A surface that mixes exposed hydrophobic side chains with charged ones poses a double problem for a binder, which must shield the former from water without leaving the latter buried and unpaired. The target here, a cyclic nucleotide-binding domain-containing protein, presented such a site, mostly on helices, to a 65-residue minibinder. All structures and binding effects described were model predictions, and experiments might show otherwise.

Target sequence: MIYEQLRDYIKGRIEVSDESLNTILSYFKPLKHAKNELLVSAGQTSQHTYFVGKGCLRIYYINEEGKDVTRYIAFENQIATALVSFITKAPSAEYIQVIEKSELLYISHEDFNHLLQIVPEWLQFYCRYLERAYVNNTNRLMSFTTMDARERYQLLLKINPTIVKRLPNKIVASYINVSQETLSRLKSKV

Starting binder: MSFNFMDYIILFIIAARIGMTEEELKKEFKKVEKEFKKEGLDDSELFKLIKKIYKYSLSKIRKKQ

Folding the sequences together gives this model.
Amino acid sequence: MIYEQLRDYIKGRIEVSDESLNTILSYFKPLKHAKNELLVSAGQTSQHTYFVGKGCLRIYYINEEGKDVTRYIAFENQIATALVSFITKAPSAEYIQVIEKSELLYISHEDFNHLLQIVPEWLQFYCRYLERAYVNNTNRLMSFTTMDARERYQLLLKINPTIVKRLPNKIVASYINVSQETLSRLKSKV
Amino acid sequence: MSFNFMDYIILFIIAARIGMTEEELKKEFKKVEKEFKKEGLDDSELFKLIKKIYKYSLSKIRKKQ
Repeated sequence: MIYEQLRDYIKGRIEVSDESLNTILSYFKPLKHAKNELLVSAGQTSQHTYFVGKGCLRIYYINEEGKDVTRYIAFENQIATALVSFITKAPSAEYIQVIEKSELLYISHEDFNHLLQIVPEWLQFYCRYLERAYVNNTNRLMSFTTMDARERYQLLLKINPTIVKRLPNKIVASYINVSQETLSRLKSKV
Repeated sequence: MSFNFMDYIILFIIAARIGMTEEELKKEFKKVEKEFKKEGLDDSELFKLIKKIYKYSLSKIRKKQ
């Protein structure tokens, strides 16, 4: 079930003993949420990291023009966190929204840090997670400065077609930073 | 916080892979420590995380020797 999904996720990323895995998993708690609920709102300190067993979360912010901009989408077997707020304990600039009915595991910041003290493999896992997050954010920033809307849409189809196939146009448009009207044109035959 | 702490976190994570020496890594950590002390943030959870990653990276460099 969901704990086995998290076990497999961690095992796929680091060398870790079964004893250490059992300890890590014992700190994660289950959570179920309906579509459209907010787990984190801008201005709040992010106190949890979330793992998706079923459903979908998105991380978004509202820019200076009042526009919804999706930064990250987490499907099954992925982690979502308002990372800067979680690391610094500063108020989040981002929202975490449940965009499909979801079954999650979560861990508090306190328990996360406790694991860093008592399970050596957890620091290794966290370092790999931080590196991946950095690379992903850098690539996204580069796409907005070096690609036009059509190029960003084509890249999205290549690297994560599930976003386009599974999610509403409103979210997809927010993710590649285009209007829904522009997205409709990009999706149509020309 | 005015400096990009994420760049330092990544530097420390990859330090052994890119061939940083122990002396080079310690020098970079001293820069970070100085910035955090200047801001009064040297007891923050962020600095504690950075220090933990630094020590882990230092250990990896020493084992390569």

On binder helix 1, Phe5 lay against target Thr88, Met6, Asp7 and Ile10 met Tyr134, Ile13 covered Cys127 and Leu130, and Arg17 formed a salt bridge with Glu131. On helix 3, Glu45 faced target Lys89, His109 and Asn113, while Leu46, Leu49, Lys52, Ile53 and Tyr56 spanned a largely nonpolar surface. Each trial modified the best design so far, termed the parent sequence.

The first trial, Phe12→Gly/Glu45→Asp, was predicted to be beneficial and gave a new parent sequence. The shorter Asp45 kept the contact with target His109 and the hydrogen bond to Asn113, and formed a salt bridge with Lys89, which Glu45 had only rested against. Binder position 12 had no persistent contact before or after, while Leu49 and Lys52 parted from target Ile87 and Leu116, respectively. The charge pair may explain the gain, but the mutations were not tested separately.

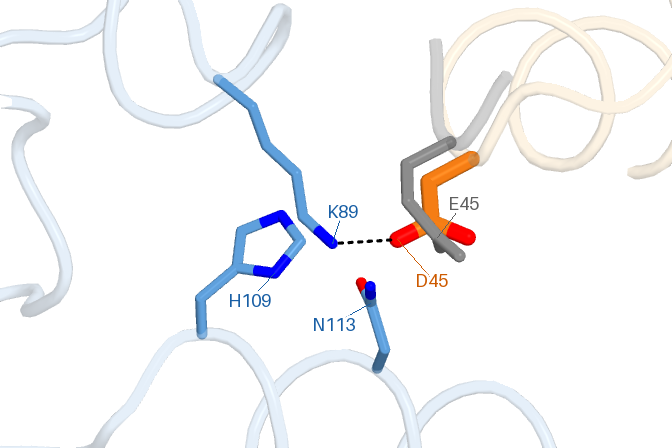
Glu45→Asp, with the old side chain in gray, the new in orange, and target Lys89, His109 and Asn113 in blue. Throughout, dashed lines are the polar contacts of just the one model drawn; only those that persist from model to model count as bonds in the text.

Met1→Glu/Phe5→Gln/Ile13→Met was predicted to be strongly deleterious, and the binder could no longer be placed reliably. In the parent sequence, Met1 had touched target Thr88, Phe5 had covered Ile87 and Thr88, and Ile13 had met Cys127 and Glu131. Replacing two nonpolar side chains with polar ones plausibly undermined this packing, although Met13 may have contributed.

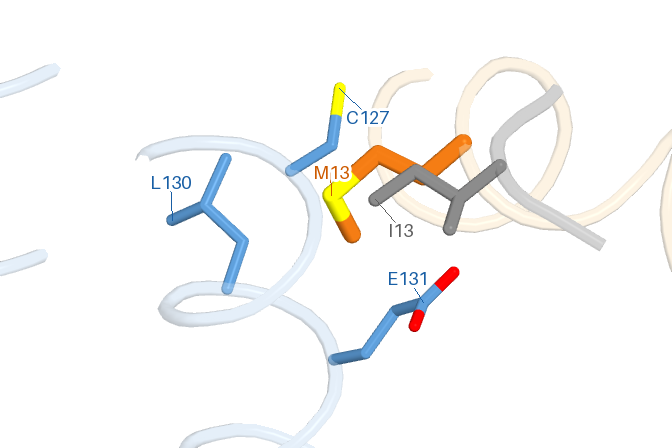
Ile13→Met beside target Cys127, Leu130 and Glu131.

For Ile10→Val/Arg17→Gln/Asp45→Tyr, the predicted effect was strongly deleterious, with no dependable binding geometry. The mutations removed the charges that had paired with target Glu131 and Lys89 and shortened a side chain resting on Tyr134. Losing both salt bridges at once was a likely cause.

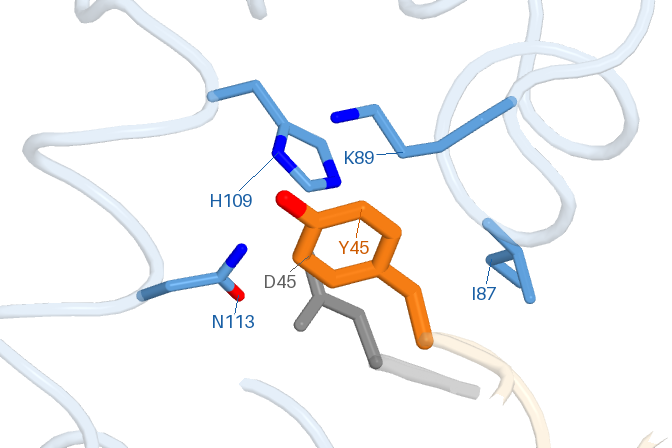
Asp45→Tyr among target Ile87, Lys89, His109 and Asn113.

The combination Phe5→Trp/Ile14→Arg/Asp45→Glu was predicted to be beneficial and was carried forward. Trp5 reached target Val84 as well as Ile87 and Thr88. Whereas Ile14 had only grazed target Glu131, Arg14 lay along it and formed a salt bridge, joining binder Arg17 at that carboxylate. Glu45 still met target Lys89 and Asn113 but gave up the salt bridge and the His109 contact, and binder Lys52 regained target Leu116. The Lys89 salt bridge thus seemed dispensable in this context.

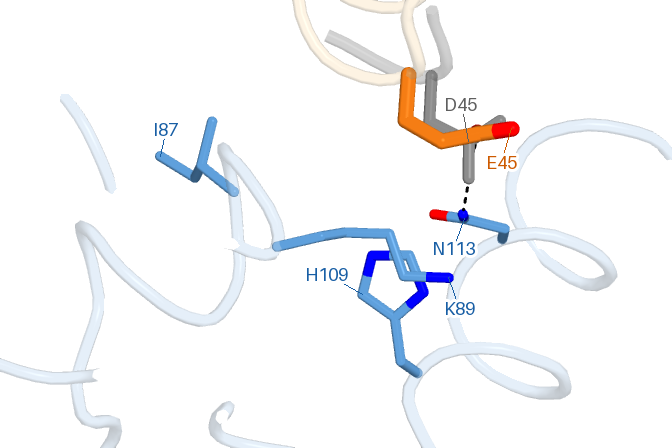
Asp45→Glu among target Ile87, Lys89, His109 and Asn113.

On its own, Lys52→Met was predicted to be beneficial, and it entered the parent sequence. Lysine had touched target Leu116, whereas methionine spanned Leu116 and Leu123; binder Ile13 also gained contact with target Leu130. A flexible, uncharged side chain probably suited these leucines because it could cover them without drawing a charge out of water.

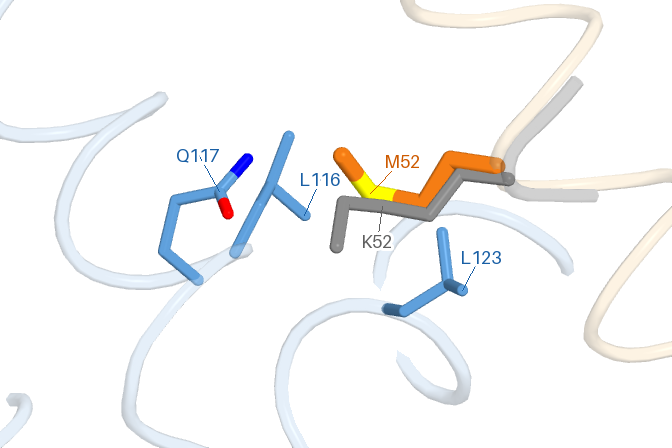
Lys52→Met beside target Leu116, Gln117 and Leu123.

Arg14→Lys/Leu46→Phe/Leu49→Arg had a strongly deleterious predicted effect and left the binder's position uncertain. Leu49 had lain against target Ile87 and Tyr126, surroundings in which a guanidinium group would be costly to bury. Added bulk at position 46, which had only brushed target Ile87 and Thr88, or altered pairing of Lys14 with target Glu131 could also have mattered.

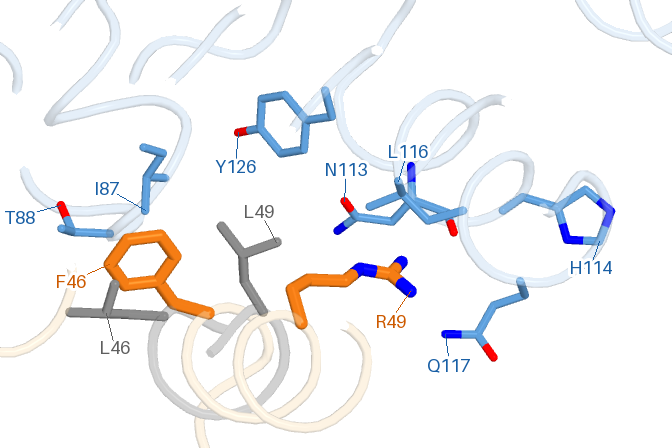
Leu49→Arg and Leu46→Phe, superimposed on the parent's pose, near target Ile87, Thr88, Asn113, Leu116 and Tyr126.

The pair Ile10→Ala/Arg17→Gln was predicted to be deleterious. Ala10 still touched target Tyr134, though it offered less surface, and Gln17 kept only a marginal contact with Glu131 in place of the salt bridge. Either change could have been responsible, and retaining binder Arg14 did not prevent the decline.

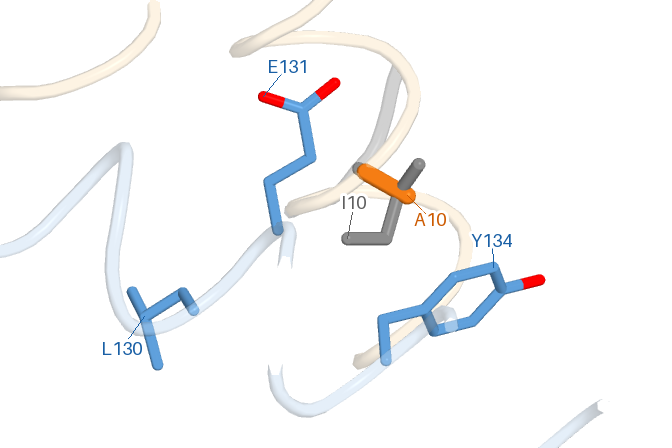
Ile10→Ala beside target Leu130, Glu131 and Tyr134.

The reversion Trp5→Phe was predicted to be neutral, and the parent sequence kept tryptophan. Both rings contacted target Val84, Ile87 and Thr88, so the smaller aromatic appeared sufficient. This indirectly suggested that the gain in the fourth trial owed more to binder Arg14 than to Trp5, although arginine was never introduced alone.

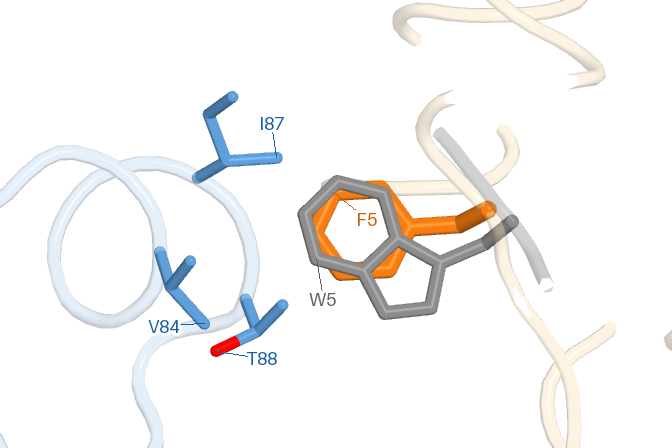
Trp5→Phe against target Val84, Ile87 and Thr88.

With Ile10→Met, the prediction was neutral, and isoleucine stayed. Methionine extended beyond target Tyr134 to Leu130 and Glu131, yet the wider contact brought no advantage. The cost of ordering a more flexible side chain may have offset the extra packing.

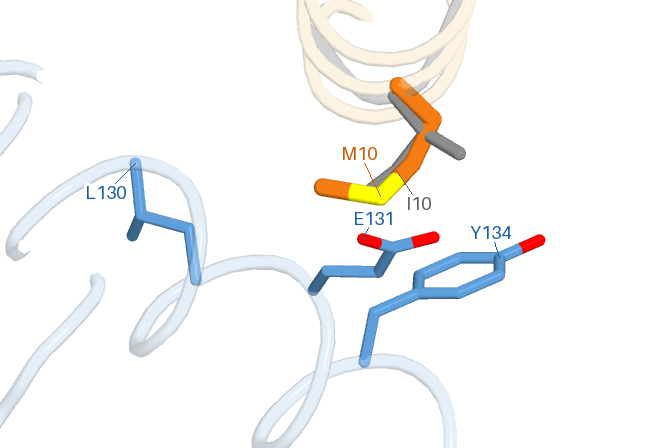
Ile10→Met beside target Leu130, Glu131 and Tyr134.

Met52→Phe was predicted to be strongly deleterious, yielding no trustworthy arrangement of the complex. Since both residues are nonpolar, hydrophobicity alone seemed insufficient here. A rigid ring probably could not settle against target Leu116 and Leu123 as the slender methionine had.

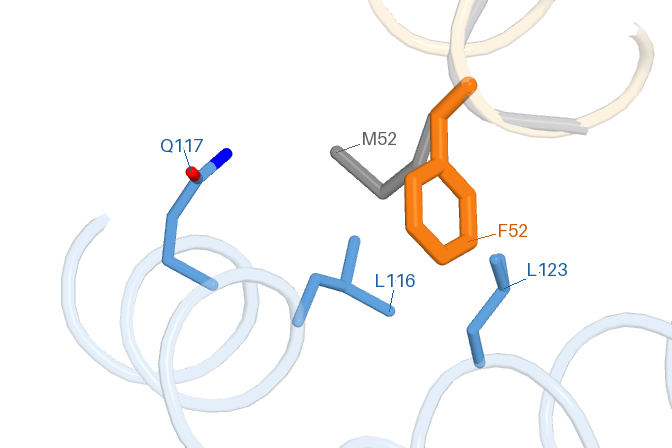
Met52→Phe, superimposed on the parent's pose, beside target Leu116, Gln117 and Leu123.

Near the binder's C terminus, Lys64→Ala was predicted to be neutral and was not retained. Neither residue engaged the target consistently, in keeping with a position outside the interface. Binder Ile13 lost its contact with target Leu130 at no evident cost.

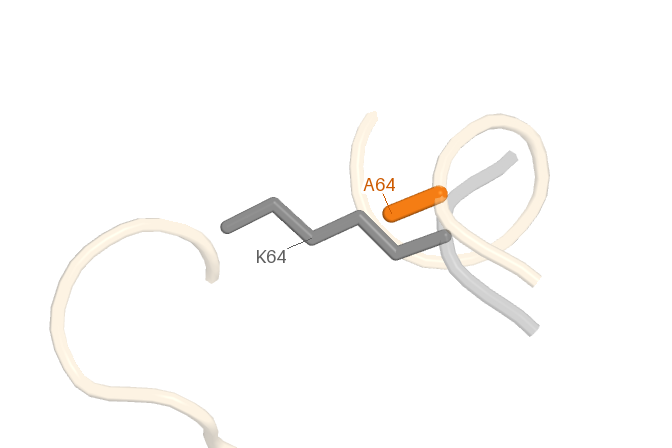
Lys64→Ala, with no target residue near enough to be drawn.

Together, Ile10→Val/Ile13→Val/Arg14→Ser were predicted to be strongly deleterious. Val10 kept target Tyr134, but Val13 no longer reached Leu130, and Ser14 scarcely met Glu131, forfeiting the salt bridge. New contacts from binder Ile9 to target Leu130 and from binder Tyr56 to target Gln124 did not compensate. Shortening three neighbouring side chains probably eroded both packing and charge pairing along helix 1.

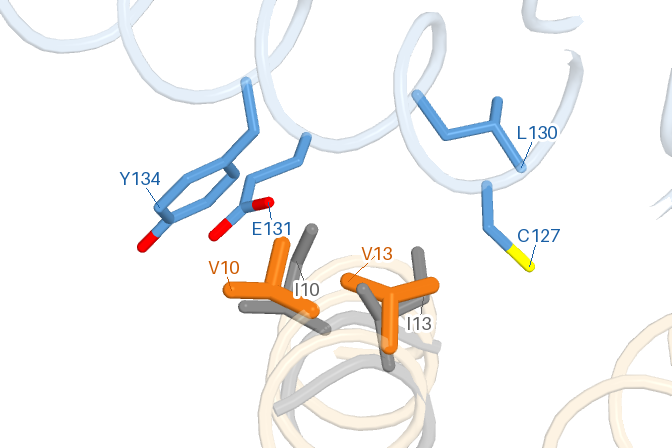
Ile13→Val and Ile10→Val facing target Cys127, Leu130, Glu131 and Tyr134.

On helix 3, Leu46→Met/Ile53→Phe/Tyr56→Phe was predicted to be strongly deleterious. Phe53 touched target Leu123, Tyr126 and Leu130 in addition to Cys127, Phe56 added Cys127 to Leu123, and Met46 rested on Thr88. Binder Arg14 lost its close packing with target Glu131. These mostly expanded contacts did not explain the result, though a bulky ring at position 53 might have disturbed the fit.

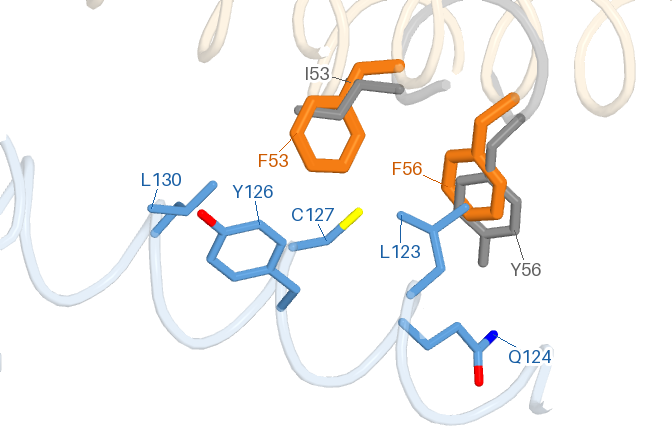
Ile53→Phe and Tyr56→Phe facing target Leu123, Gln124, Tyr126, Cys127 and Leu130.

For Ile13→Val/Leu46→Gln/Leu49→Phe, a strongly deleterious effect was predicted. Val13 retained target Cys127 but lost Leu130 and Glu131, while Phe49 added Leu130 to Ile87 and Tyr126. Binder Gln46 and Glu45 both met target Thr88, and binder Arg17 came close to target Arg128. Thinner packing at position 13 and repulsion between the arginines were both plausible causes.

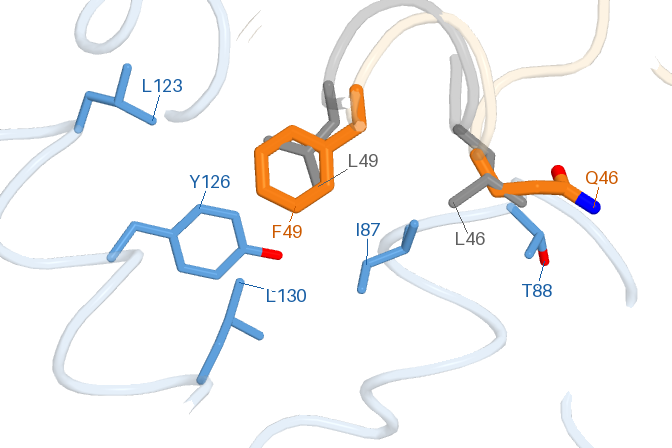
Leu49→Phe and Leu46→Gln near target Ile87, Thr88, Leu123, Tyr126 and Leu130.

The single mutation Ile13→Thr was predicted to be deleterious. Threonine stayed against target Cys127 and Glu131 and gained a hydrogen bond to the latter, but lost Leu130. Because that contact had also disappeared harmlessly with Lys64→Ala, the penalty more likely reflected placing a smaller, polar side chain in largely nonpolar surroundings.

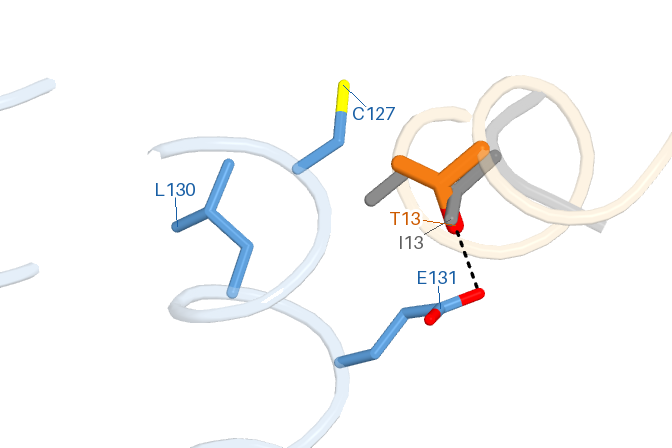
Ile13→Thr beside target Cys127, Leu130 and Glu131.

The best design overall was the parent sequence established in the fifth trial. It carried Phe5→Trp/Phe12→Gly/Ile14→Arg/Lys52→Met, a set predicted to be strongly beneficial relative to the start, and its interface was modelled with confidence.

Final binder: MSFNWMDYIILGIRAARIGMTEEELKKEFKKVEKEFKKEGLDDSELFKLIKMIYKYSLSKIRKKQ

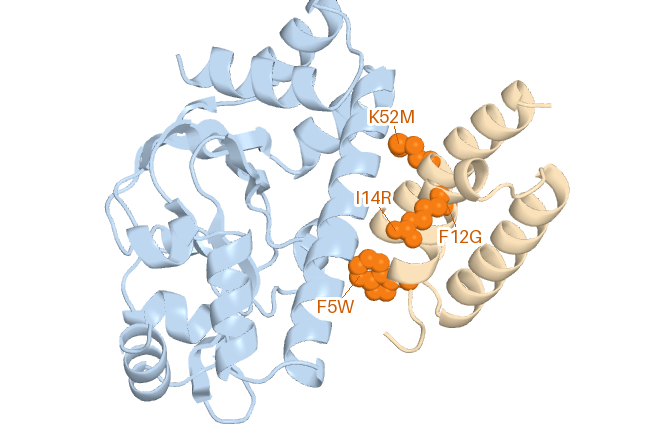
The final complex, with the target in pale blue, the binder in pale orange, and side chains that differ from the start as orange spheres.

On binder helix 1, the predictions favored tryptophan or phenylalanine at position 5 against target Val84, Ile87 and Thr88, isoleucine or methionine at 10 alongside Met6 on target Tyr134, and isoleucine at 13 over target Cys127 and Leu130. Arginines at 14 and 17 complemented target Glu131. On helix 3, they favored methionine at 52 across target Leu116 and Leu123, and an acidic residue at 45 near target Lys89 and Asn113. Binder Leu49, Ile53 and Tyr56 completed the cover of target Ile87, Tyr126, Cys127 and Leu123.

Single mutations argued against threonine at 13 and phenylalanine at 52. Less certainly, because the evidence came from combinations, the predictions disfavored replacing either arginine, placing polar or charged groups at 5 or 49, and adding aromatic bulk at 45, 46, 49 or 53. In these models, well-fitted nonpolar side chains and paired charges counted for more than a wider spread of contacts.